User: A phenylalanine on a strand of the target, an Actinomycetes DUF2716 domain-containing protein, lies among several side chains of this nanobody. What would make a better binder here?

Target: MTWSPDEVEPPIRVEDVSSAGWIEENVGGFDSGVHALLPAGFEAYVRLLHPSEPSDGRFERWAEVAQRSGRTLHPLARFEDVAGPGDEPPWQGSLPAPVLAALCPVLAAETGTPRQCLFGLWEGWGWSDAGGPMVQLSGRAYTLYEGPIEAALATGDRSAGVFFPQSPNLWWPRDRAWCVATDVDLDSTYIGGSARLAERLAGEPDIEVVPVALNDRLG

Starting nanobody: EVQLVESGGRLVRTGGSLRLSCAASGFTFNIYIVGWFRQAPGKEREVVAAIRLFNRFRWHADSVKGRFTISRDNAKNTVYLQMNSLKPEDTAVYYCAAKDPSSYNSDEYDYWGQGTQVTVSS

In silico complex, binder last:
Amino acid sequence: MTWSPDEVEPPIRVEDVSSAGWIEENVGGFDSGVHALLPAGFEAYVRLLHPSEPSDGRFERWAEVAQRSGRTLHPLARFEDVAGPGDEPPWQGSLPAPVLAALCPVLAAETGTPRQCLFGLWEGWGWSDAGGPMVQLSGRAYTLYEGPIEAALATGDRSAGVFFPQSPNLWWPRDRAWCVATDVDLDSTYIGGSARLAERLAGEPDIEVVPVALNDRLG
Amino acid sequence: EVQLVESGGRLVRTGGSLRLSCAASGFTFNIYIVGWFRQAPGKEREVVAAIRLFNRFRWHADSVKGRFTISRDNAKNTVYLQMNSLKPEDTAVYYCAAKDPSSYNSDEYDYWGQGTQVTVSS
């Protein structure tokens, strides 16, 4: 499935942030590793590695970077542990569009409410509406939006006819089947969900995941 | 005070290469969008490439994809436009511009350089 940002409606701001209560009540403090981003209670947790972006515009898996530099990729590696001279760091704070486009169908298949998803966007990027209630997690504030899962492809800034995508920093379906978190400072996205979701993600050619535990440090 | 200074424009032959530089000062580097625009005589100014400095998301107009690459150097607070396989229709004044986050969803960029001339001869 391929979506264009011009073909997808952006999600709609919601003022009632009570739907985030299950996350706000069930995450640990800022120093609790993966648990600082995701609630307990899922069968599996994975770290999605944001790909390296070499100058030719092709995104690379960390496994490819590690192989080229003769280094070992382990689940808690930082990019500098696998990178060599000339390797470019991954995106921070946002999934690149090809990964996000590959992720959305997999996530949609793993929820009974793919048309009713919640999206949190970090207030510090300047596109949030003035005022109103926000979701508070681990020292960050997020404005909350609602829409079908493909609305994640339409979050971002539009300038001079150019769309500048920003994947949601926090998102989950209404039935809470999974939760996805991309912290602004990280080059990885963390996902909690069923064991089947984790297996499907590991099988996607455009997605690189490693398993993590809830108490593992953030990467 | 935000200042943008372009450099590197010159005369080159068709098929040649050129690298433009945009030295930036006076702003928080990581939250701005920087764009390269061009304006040929008698034509409207058009965006040819843009980069969101925070995450290095890069965009290129269809007319230059595969030939032009926007990039940045954090240590020098500089944005580049590498132009390869140049064609006579690439002849224009090239401008560097930056967009303040407070201008979210506006088509207007807030700060502009003075421009640098690129001329591609047949």

Reply: That residue is target Phe164, met by binder Ile33, Ala50, Arg52 and Phe57. All structures and outcomes here are computed predictions, untested by experiment. Numbering runs sequentially along each chain, without an antibody scheme.

User: What about the binder swaps Arg52Phe and Tyr104Met? In CDR2, Arg52 touches target Phe164 and hydrogen-bonds to Gln166; in CDR3, Tyr104 lies against target Trp127 and Asp157.

Reply: The pair is predicted to bind far worse. No reliable pose emerges, so contacts cannot explain why.

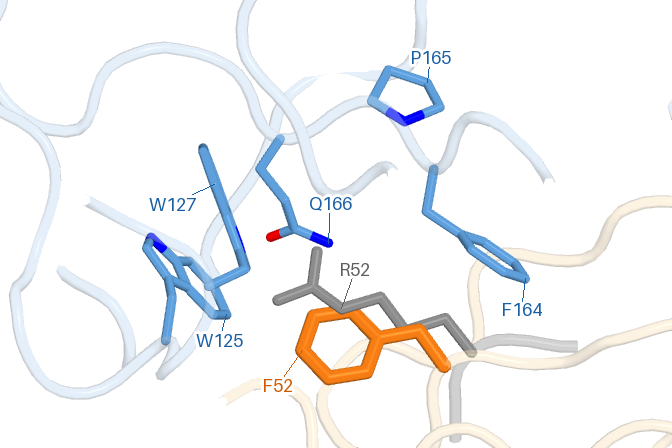
Arg52Phe near target Phe164 and Gln166, with the old side chain gray, the new orange and target residues blue. Each close-up shows one of several predicted models, with close polar atoms joined by dashes; some don't hold up in repeat predictions, and the text doesn't count them.

User: And Arg52Asp with Asn55Trp? Asn55 rests on target Trp91 and makes a backbone hydrogen bond there.

Reply: The calculation strongly disfavors this step. The binder's placement is uncertain, and neither swap can be blamed alone.

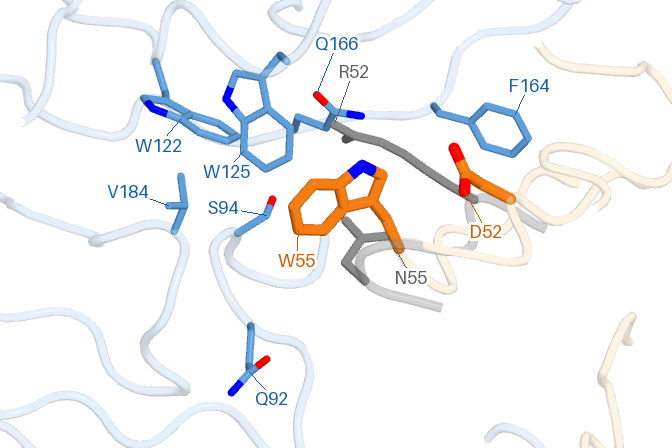
Arg52Asp and Asn55Trp near target Gln92, Phe164 and Gln166.

User: Phe54Arg with Phe57Leu? Phe54 meets target Trp125 and Val184, while Phe57 meets target Trp91, Phe164 and Pro165.

Reply: This greatly underperforms the start in silico, with no dependable pose. Removing both rings plausibly costs too much hydrophobic packing.

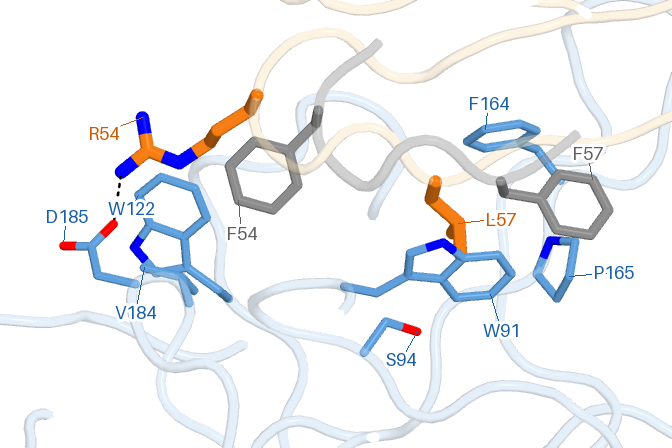
Phe54Arg and Phe57Leu near target Trp91, Phe164 and Val184.

User: Tyr104Arg with Glu108Asp? That replaces the ring on target Trp127 and Asp157, plus a glutamate with no lasting contact.

Reply: It is predicted to bind better and becomes the working design. Neither new residue holds a contact. Binder Ser106 pairs backbones with target Ala160, which binder Tyr109 also touches, while earlier hydrogen bonds from binder residues 105 to 107 disappear. The benefit may come from CDR3 resettling.

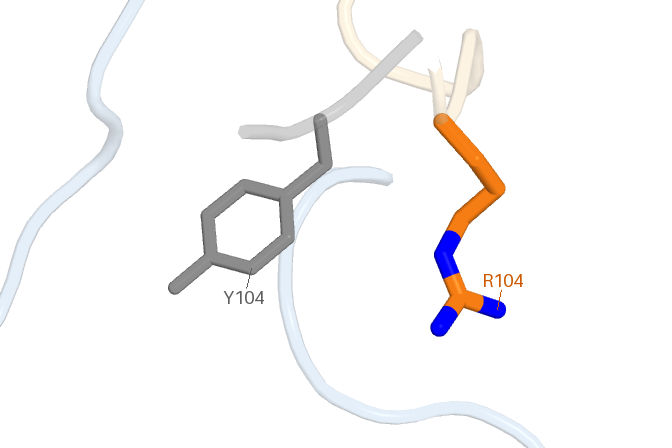
Tyr104Arg, with the old binder laid onto the new pose and no target residue close enough to draw.

User: Asn30Asp, Arg52Asn and Asn55Thr? Asn30 in CDR1 has no stable partner, Arg52 now hydrogen-bonds to target Pro165 and Gln166, and Asn55 still holds target Trp91.

Reply: The calculation favors the trio, and all are kept. Asp30 stays free, Asn52 grazes target Phe164, and Thr55 fits against target Trp91 and Ser94. Binder Val47 reaches target Val162, and binder Pro101 pairs backbones with target Gly126. A smaller residue 52 may allow closer seating, though no swap is isolated.

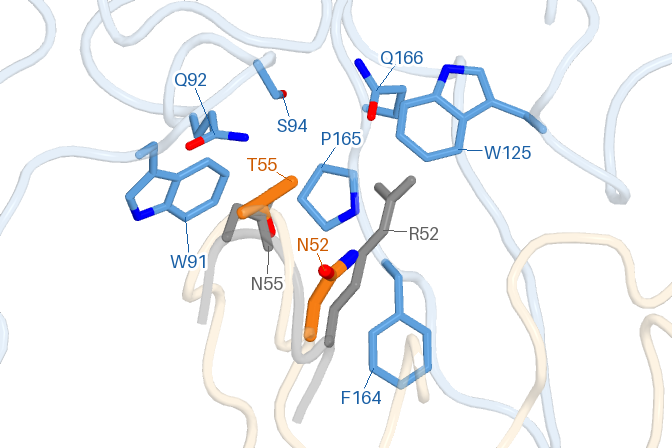
Arg52Asn and Asn55Thr near target Trp91, Ser94 and Phe164.

User: Phe57Trp, Arg104Tyr and Ser106Glu? Phe57 occupies its aromatic patch, Arg104 now bonds to the target backbone at Gly126 and Ser128, and Ser106 skims target residues 158 to 160.

Reply: Predicted binding is much worse. Trp57 keeps the patch and adds target Ala97, Tyr104 loses contact, and Glu106 pairs backbones with target Ala160. Binder Lys99 loses its salt bridge to target Asp157, perhaps because the larger ring or added charge shifts the binder.

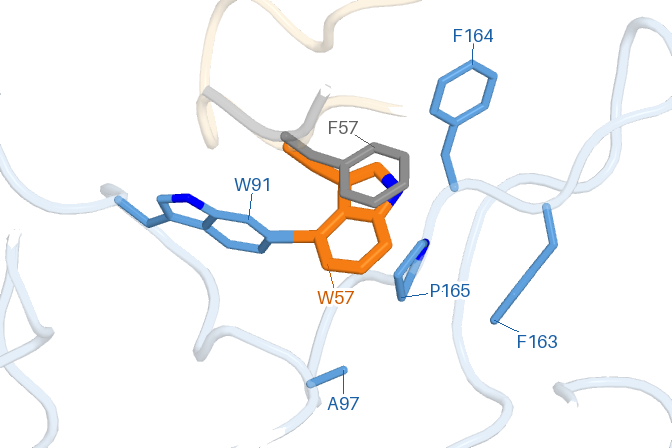
Phe57Trp near target Trp91, Ala97, Phe164 and Pro165.

User: Pro101Leu and Ser102Gly? Both sit at target Gly126, the proline bonded through its backbone and the serine just touching.

Reply: This step outperforms the working design in silico and replaces it. Leu101 retains the backbone bond, and Gly102 brushes target Gly124 and Gly126. Binder Arg104 gains target Ala130, binder Arg58 bonds to target Glu53's backbone, and binder Arg56 moves its bond from target Pro89 to Pro90. A more flexible CDR3 may settle more easily.

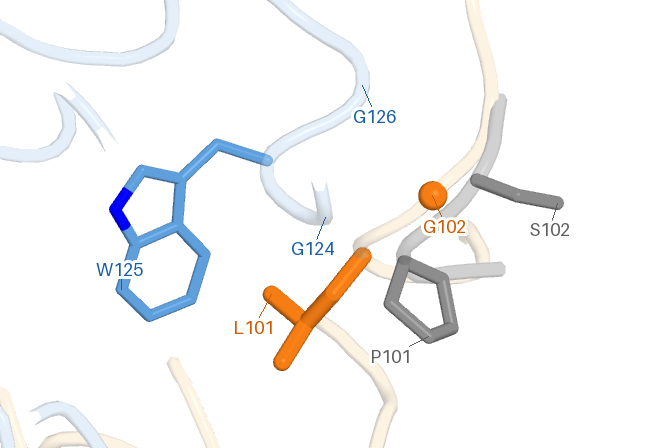
Pro101Leu and Ser102Gly beside target Gly124, Trp125 and Gly126.

User: Arg58Leu and Lys99Asn? Arg58 has that Glu53 bond; Lys99 forms a salt bridge with target Asp157 and a hydrogen bond with Ser159.

Reply: The pair is heavily disfavored by the calculation. Leu58 has no lasting partner, Asn99 hardly reaches target Ser159, and binder Leu101 loses its backbone bond. These polar contacts probably need long, positive side chains.

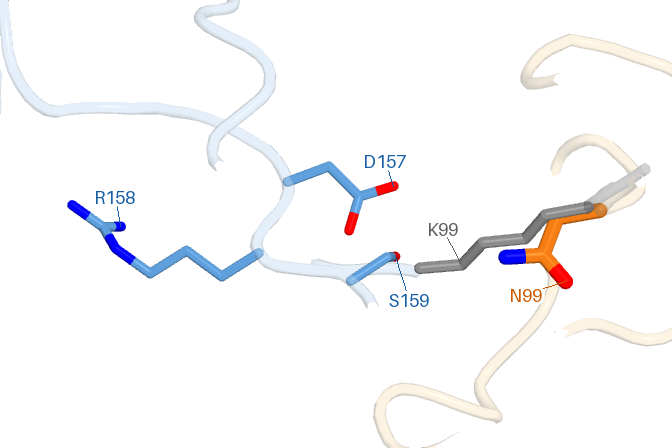
Lys99Asn near target Asp157, Arg158 and Ser159.

User: Phe57Ser with Gly102Gln? That takes the ring off target Trp91, Phe164 and Pro165, and enlarges the glycine beside target Gly126.

Reply: It is predicted to bind worse. Ser57 still meets Trp91 and Phe164 but loses Pro165, and Gln102 makes only glancing contacts. Serine likely covers this nonpolar patch poorly.

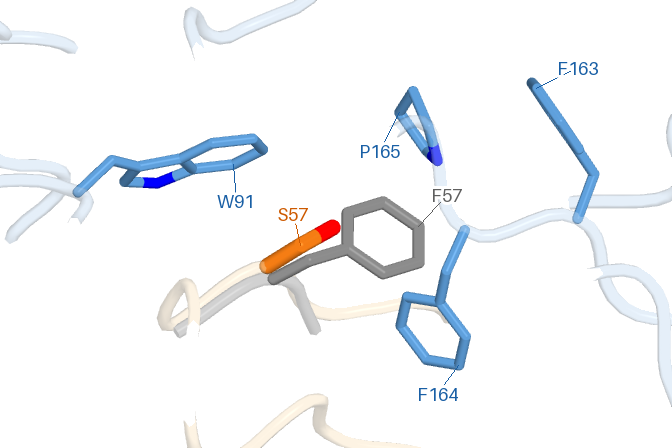
Phe57Ser near target Trp91, Phe164 and Pro165.

User: Thr55Asn, Gly102Ser and Ser103Ile? Thr55 now pairs backbones with target Gln92 and touches Ser94; the others skim the target loop around Gly126.

Reply: The result is about level in silico, so the working design stays. Asn55 touches target Trp91 and Ser94 and bonds to Pro165's backbone, possibly an even trade. Ser102 and Ile103 remain peripheral.

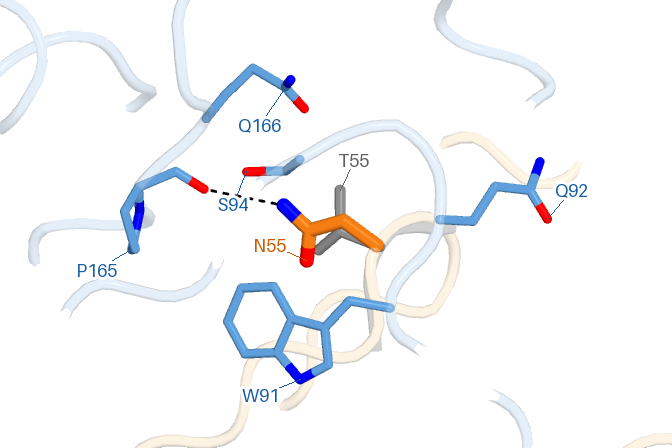
Thr55Asn near target Trp91, Ser94 and Pro165.

User: What if Thr55Asn comes with Arg104Tyr? Arg104 currently bonds to the target backbone at Glu123, Gly126 and Ser128.

Reply: Predicted binding is essentially unchanged, and neither is kept. Asn55 again bonds to target Pro165, while Tyr104 spreads over target Trp125, Trp127 and Asp157. That packing, with new salt bridges from binder Arg58, may offset the lost bonds.

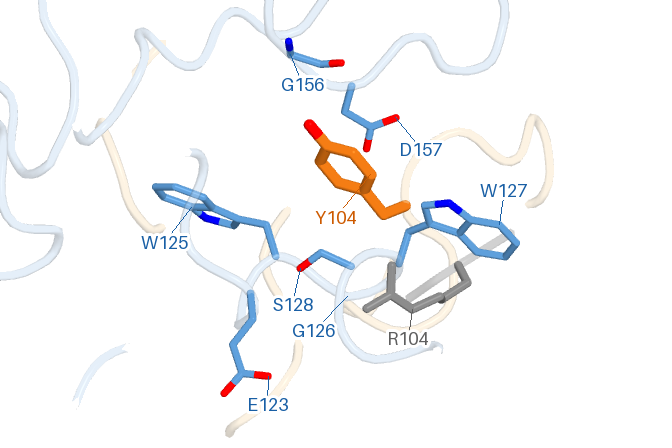
Arg104Tyr near target Trp125, Gly126, Trp127 and Asp157.

User: Leu101Lys, Gly102Ser and Ser103Ile? All adjoin target Gly126, with only Leu101 bonded to it.

Reply: The calculation shows no real preference, leaving the working design in place. Lys101 keeps the bond and adds target Trp125, while Ser102 and Ile103 make little or no contact. A backbone bond can presumably tolerate different side chains.

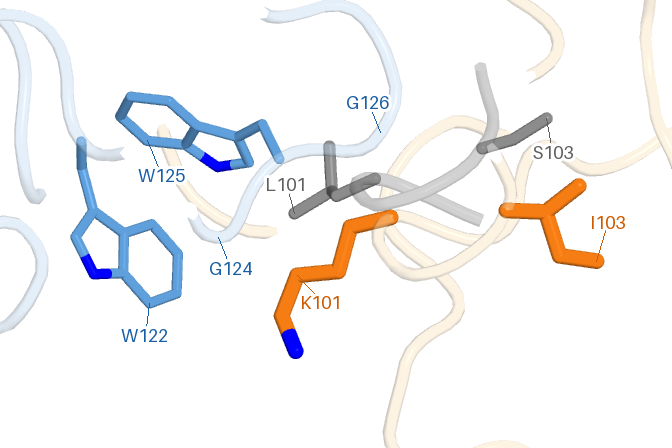
Leu101Lys and Ser103Ile near target Trp125 and Gly126.

User: Thr55Lys and Phe57Ile, changing the threonine at target Gln92 and Ser94 and the ring on Phe164?

Reply: This underperforms by a wide margin in silico. Lys55 bonds to target Trp91 and Gln166, and Ile57 keeps the ring's partners, but binder Phe54 loses target Trp125 and Val184. The swaps may displace CDR2.

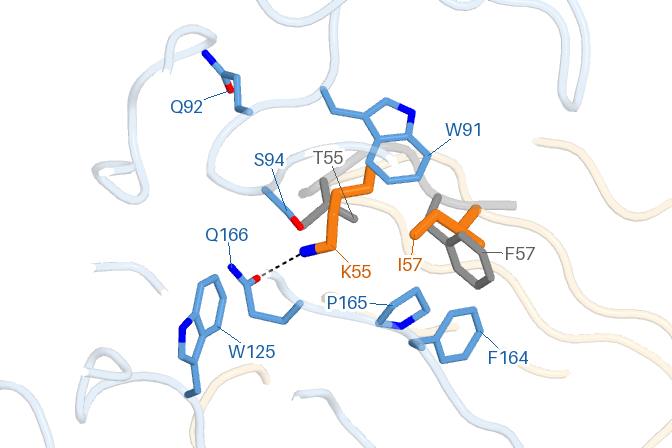
Thr55Lys and Phe57Ile near target Trp91, Phe164 and Gln166.

User: Arg56Tyr, Arg104Trp and Asp107Trp? Arg56 lies on target Pro89 and Trp91 and bonds to Pro90, Arg104 holds the target's Gly126 loop, and Asp107 grazes target Arg158 and Ala160.

Reply: The calculation disfavors them. Tyr56 retains packing without the hydrogen bond, and both tryptophans scarcely reach the target. Losing the arginines' bonds with little packing in return is a likely cost.

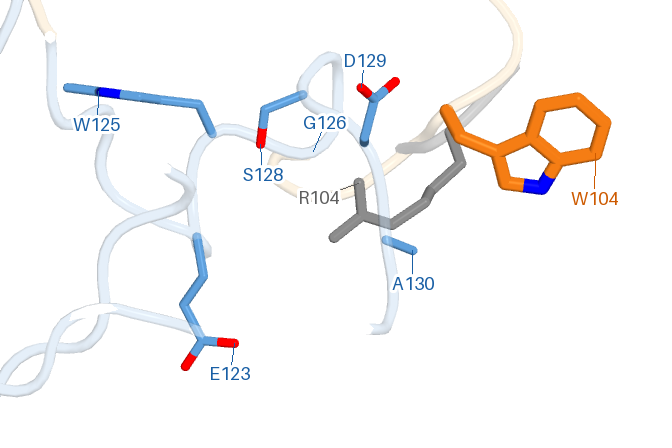
Arg104Trp near target Glu123, Gly126 and Ser128.

User: Thr55Met, Arg58His and Asp107Lys? The old residues' target partners include Gln92, Glu53 and, faintly, Ala160, respectively.

Reply: Together they are predicted to bind far worse. Met55 lies against target Trp91, Ser94 and Gln166, Lys107 stays marginal, and His58 loses contact. Binder Arg56 also drops its bond to target Pro90, suggesting that this edge of CDR2 loosens.

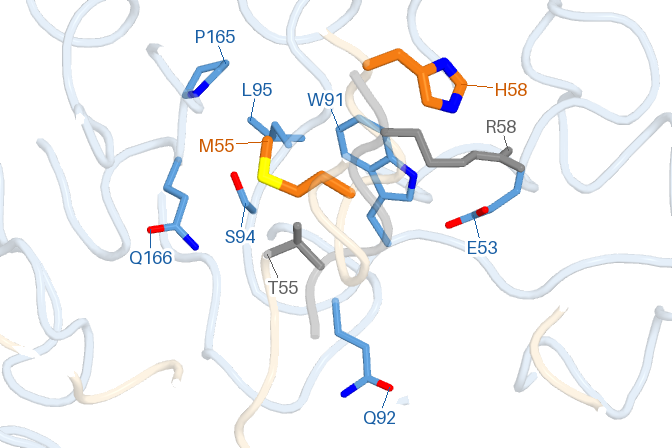
Thr55Met and Arg58His near target Glu53, Trp91 and Ser94.

User: Ile33Trp with Thr55Arg? Ile33 in CDR1 sits against target Phe164, and Thr55 against target Ser94.

Reply: This step is strongly disfavored, and the calculation finds no trustworthy pose. Crowding by the bulkier residues is plausible, but there are no contacts to confirm it.

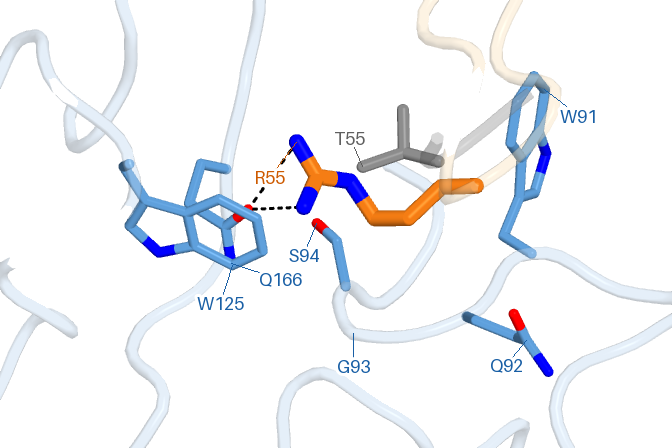
Thr55Arg near target Trp91, Gln92 and Ser94.

User: Phe54Ala with Gly102Ser? Phe54 covers target Gln92, Trp125 and Val184; Gly102 brushes target Gly124 and Gly126.

Reply: The pair underperforms in silico. Ala54 only grazes Gln92, while Ser102 keeps the light contacts. Since Gly102Ser also appears in neutral steps, the missing ring is the likelier cause.

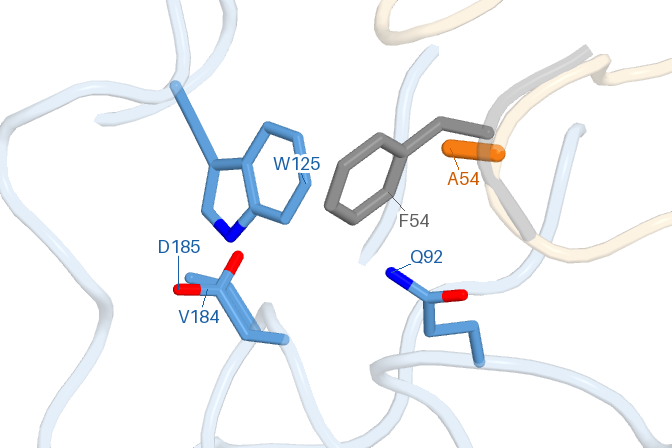
Phe54Ala near target Gln92, Trp125 and Val184.

User: Which design comes out best overall?

Reply: The working design carrying Asn30Asp, Arg52Asn, Asn55Thr, Pro101Leu, Ser102Gly, Tyr104Arg and Glu108Asp. It is predicted to bind far better than the start, with a confidently modelled interface.

Its sequence: EVQLVESGGRLVRTGGSLRLSCAASGFTFDIYIVGWFRQAPGKEREVVAAINLFTRFRWHADSVKGRFTISRDNAKNTVYLQMNSLKPEDTAVYYCAAKDLGSRNSDDYDYWGQGTQVTVSS

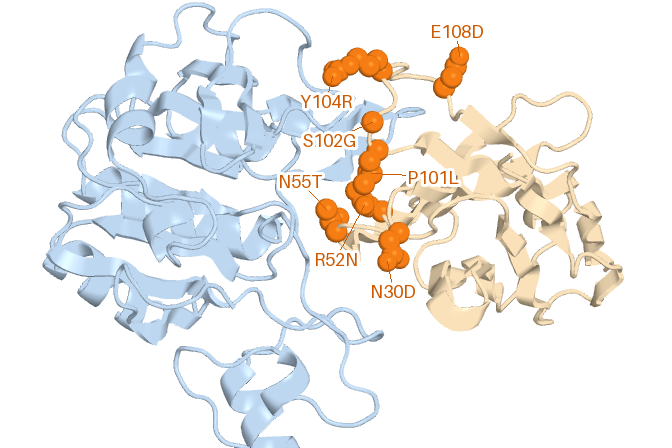
The final complex, with the target pale blue, the binder pale orange and side chains changed from the start as orange spheres.

User: So what does this target want from a binder?

Reply: The predictions favor a hydrophobic core: binder Phe57 on target Trp91, Phe164 and Pro165, binder Phe54 on target Trp125 and Val184, and compact binder Ile33 and Ala50 beside target Phe164. Binder Val47 and Trp59 cover target Val162.

Around that core, they favor long, positive binder side chains: Lys99 for target Asp157, and Arg56 and Arg58 for the target backbone. Binder position 104 suits arginine, or tyrosine in some settings; 55 suits small, polar threonine or asparagine; and 101 to 103 tolerate variety.

They disfavor designs that replace either binder phenylalanine, remove Arg58 or Lys99, or add bulk at 33 or 55. Because the swaps come in groups, each preference at a single position remains an inference.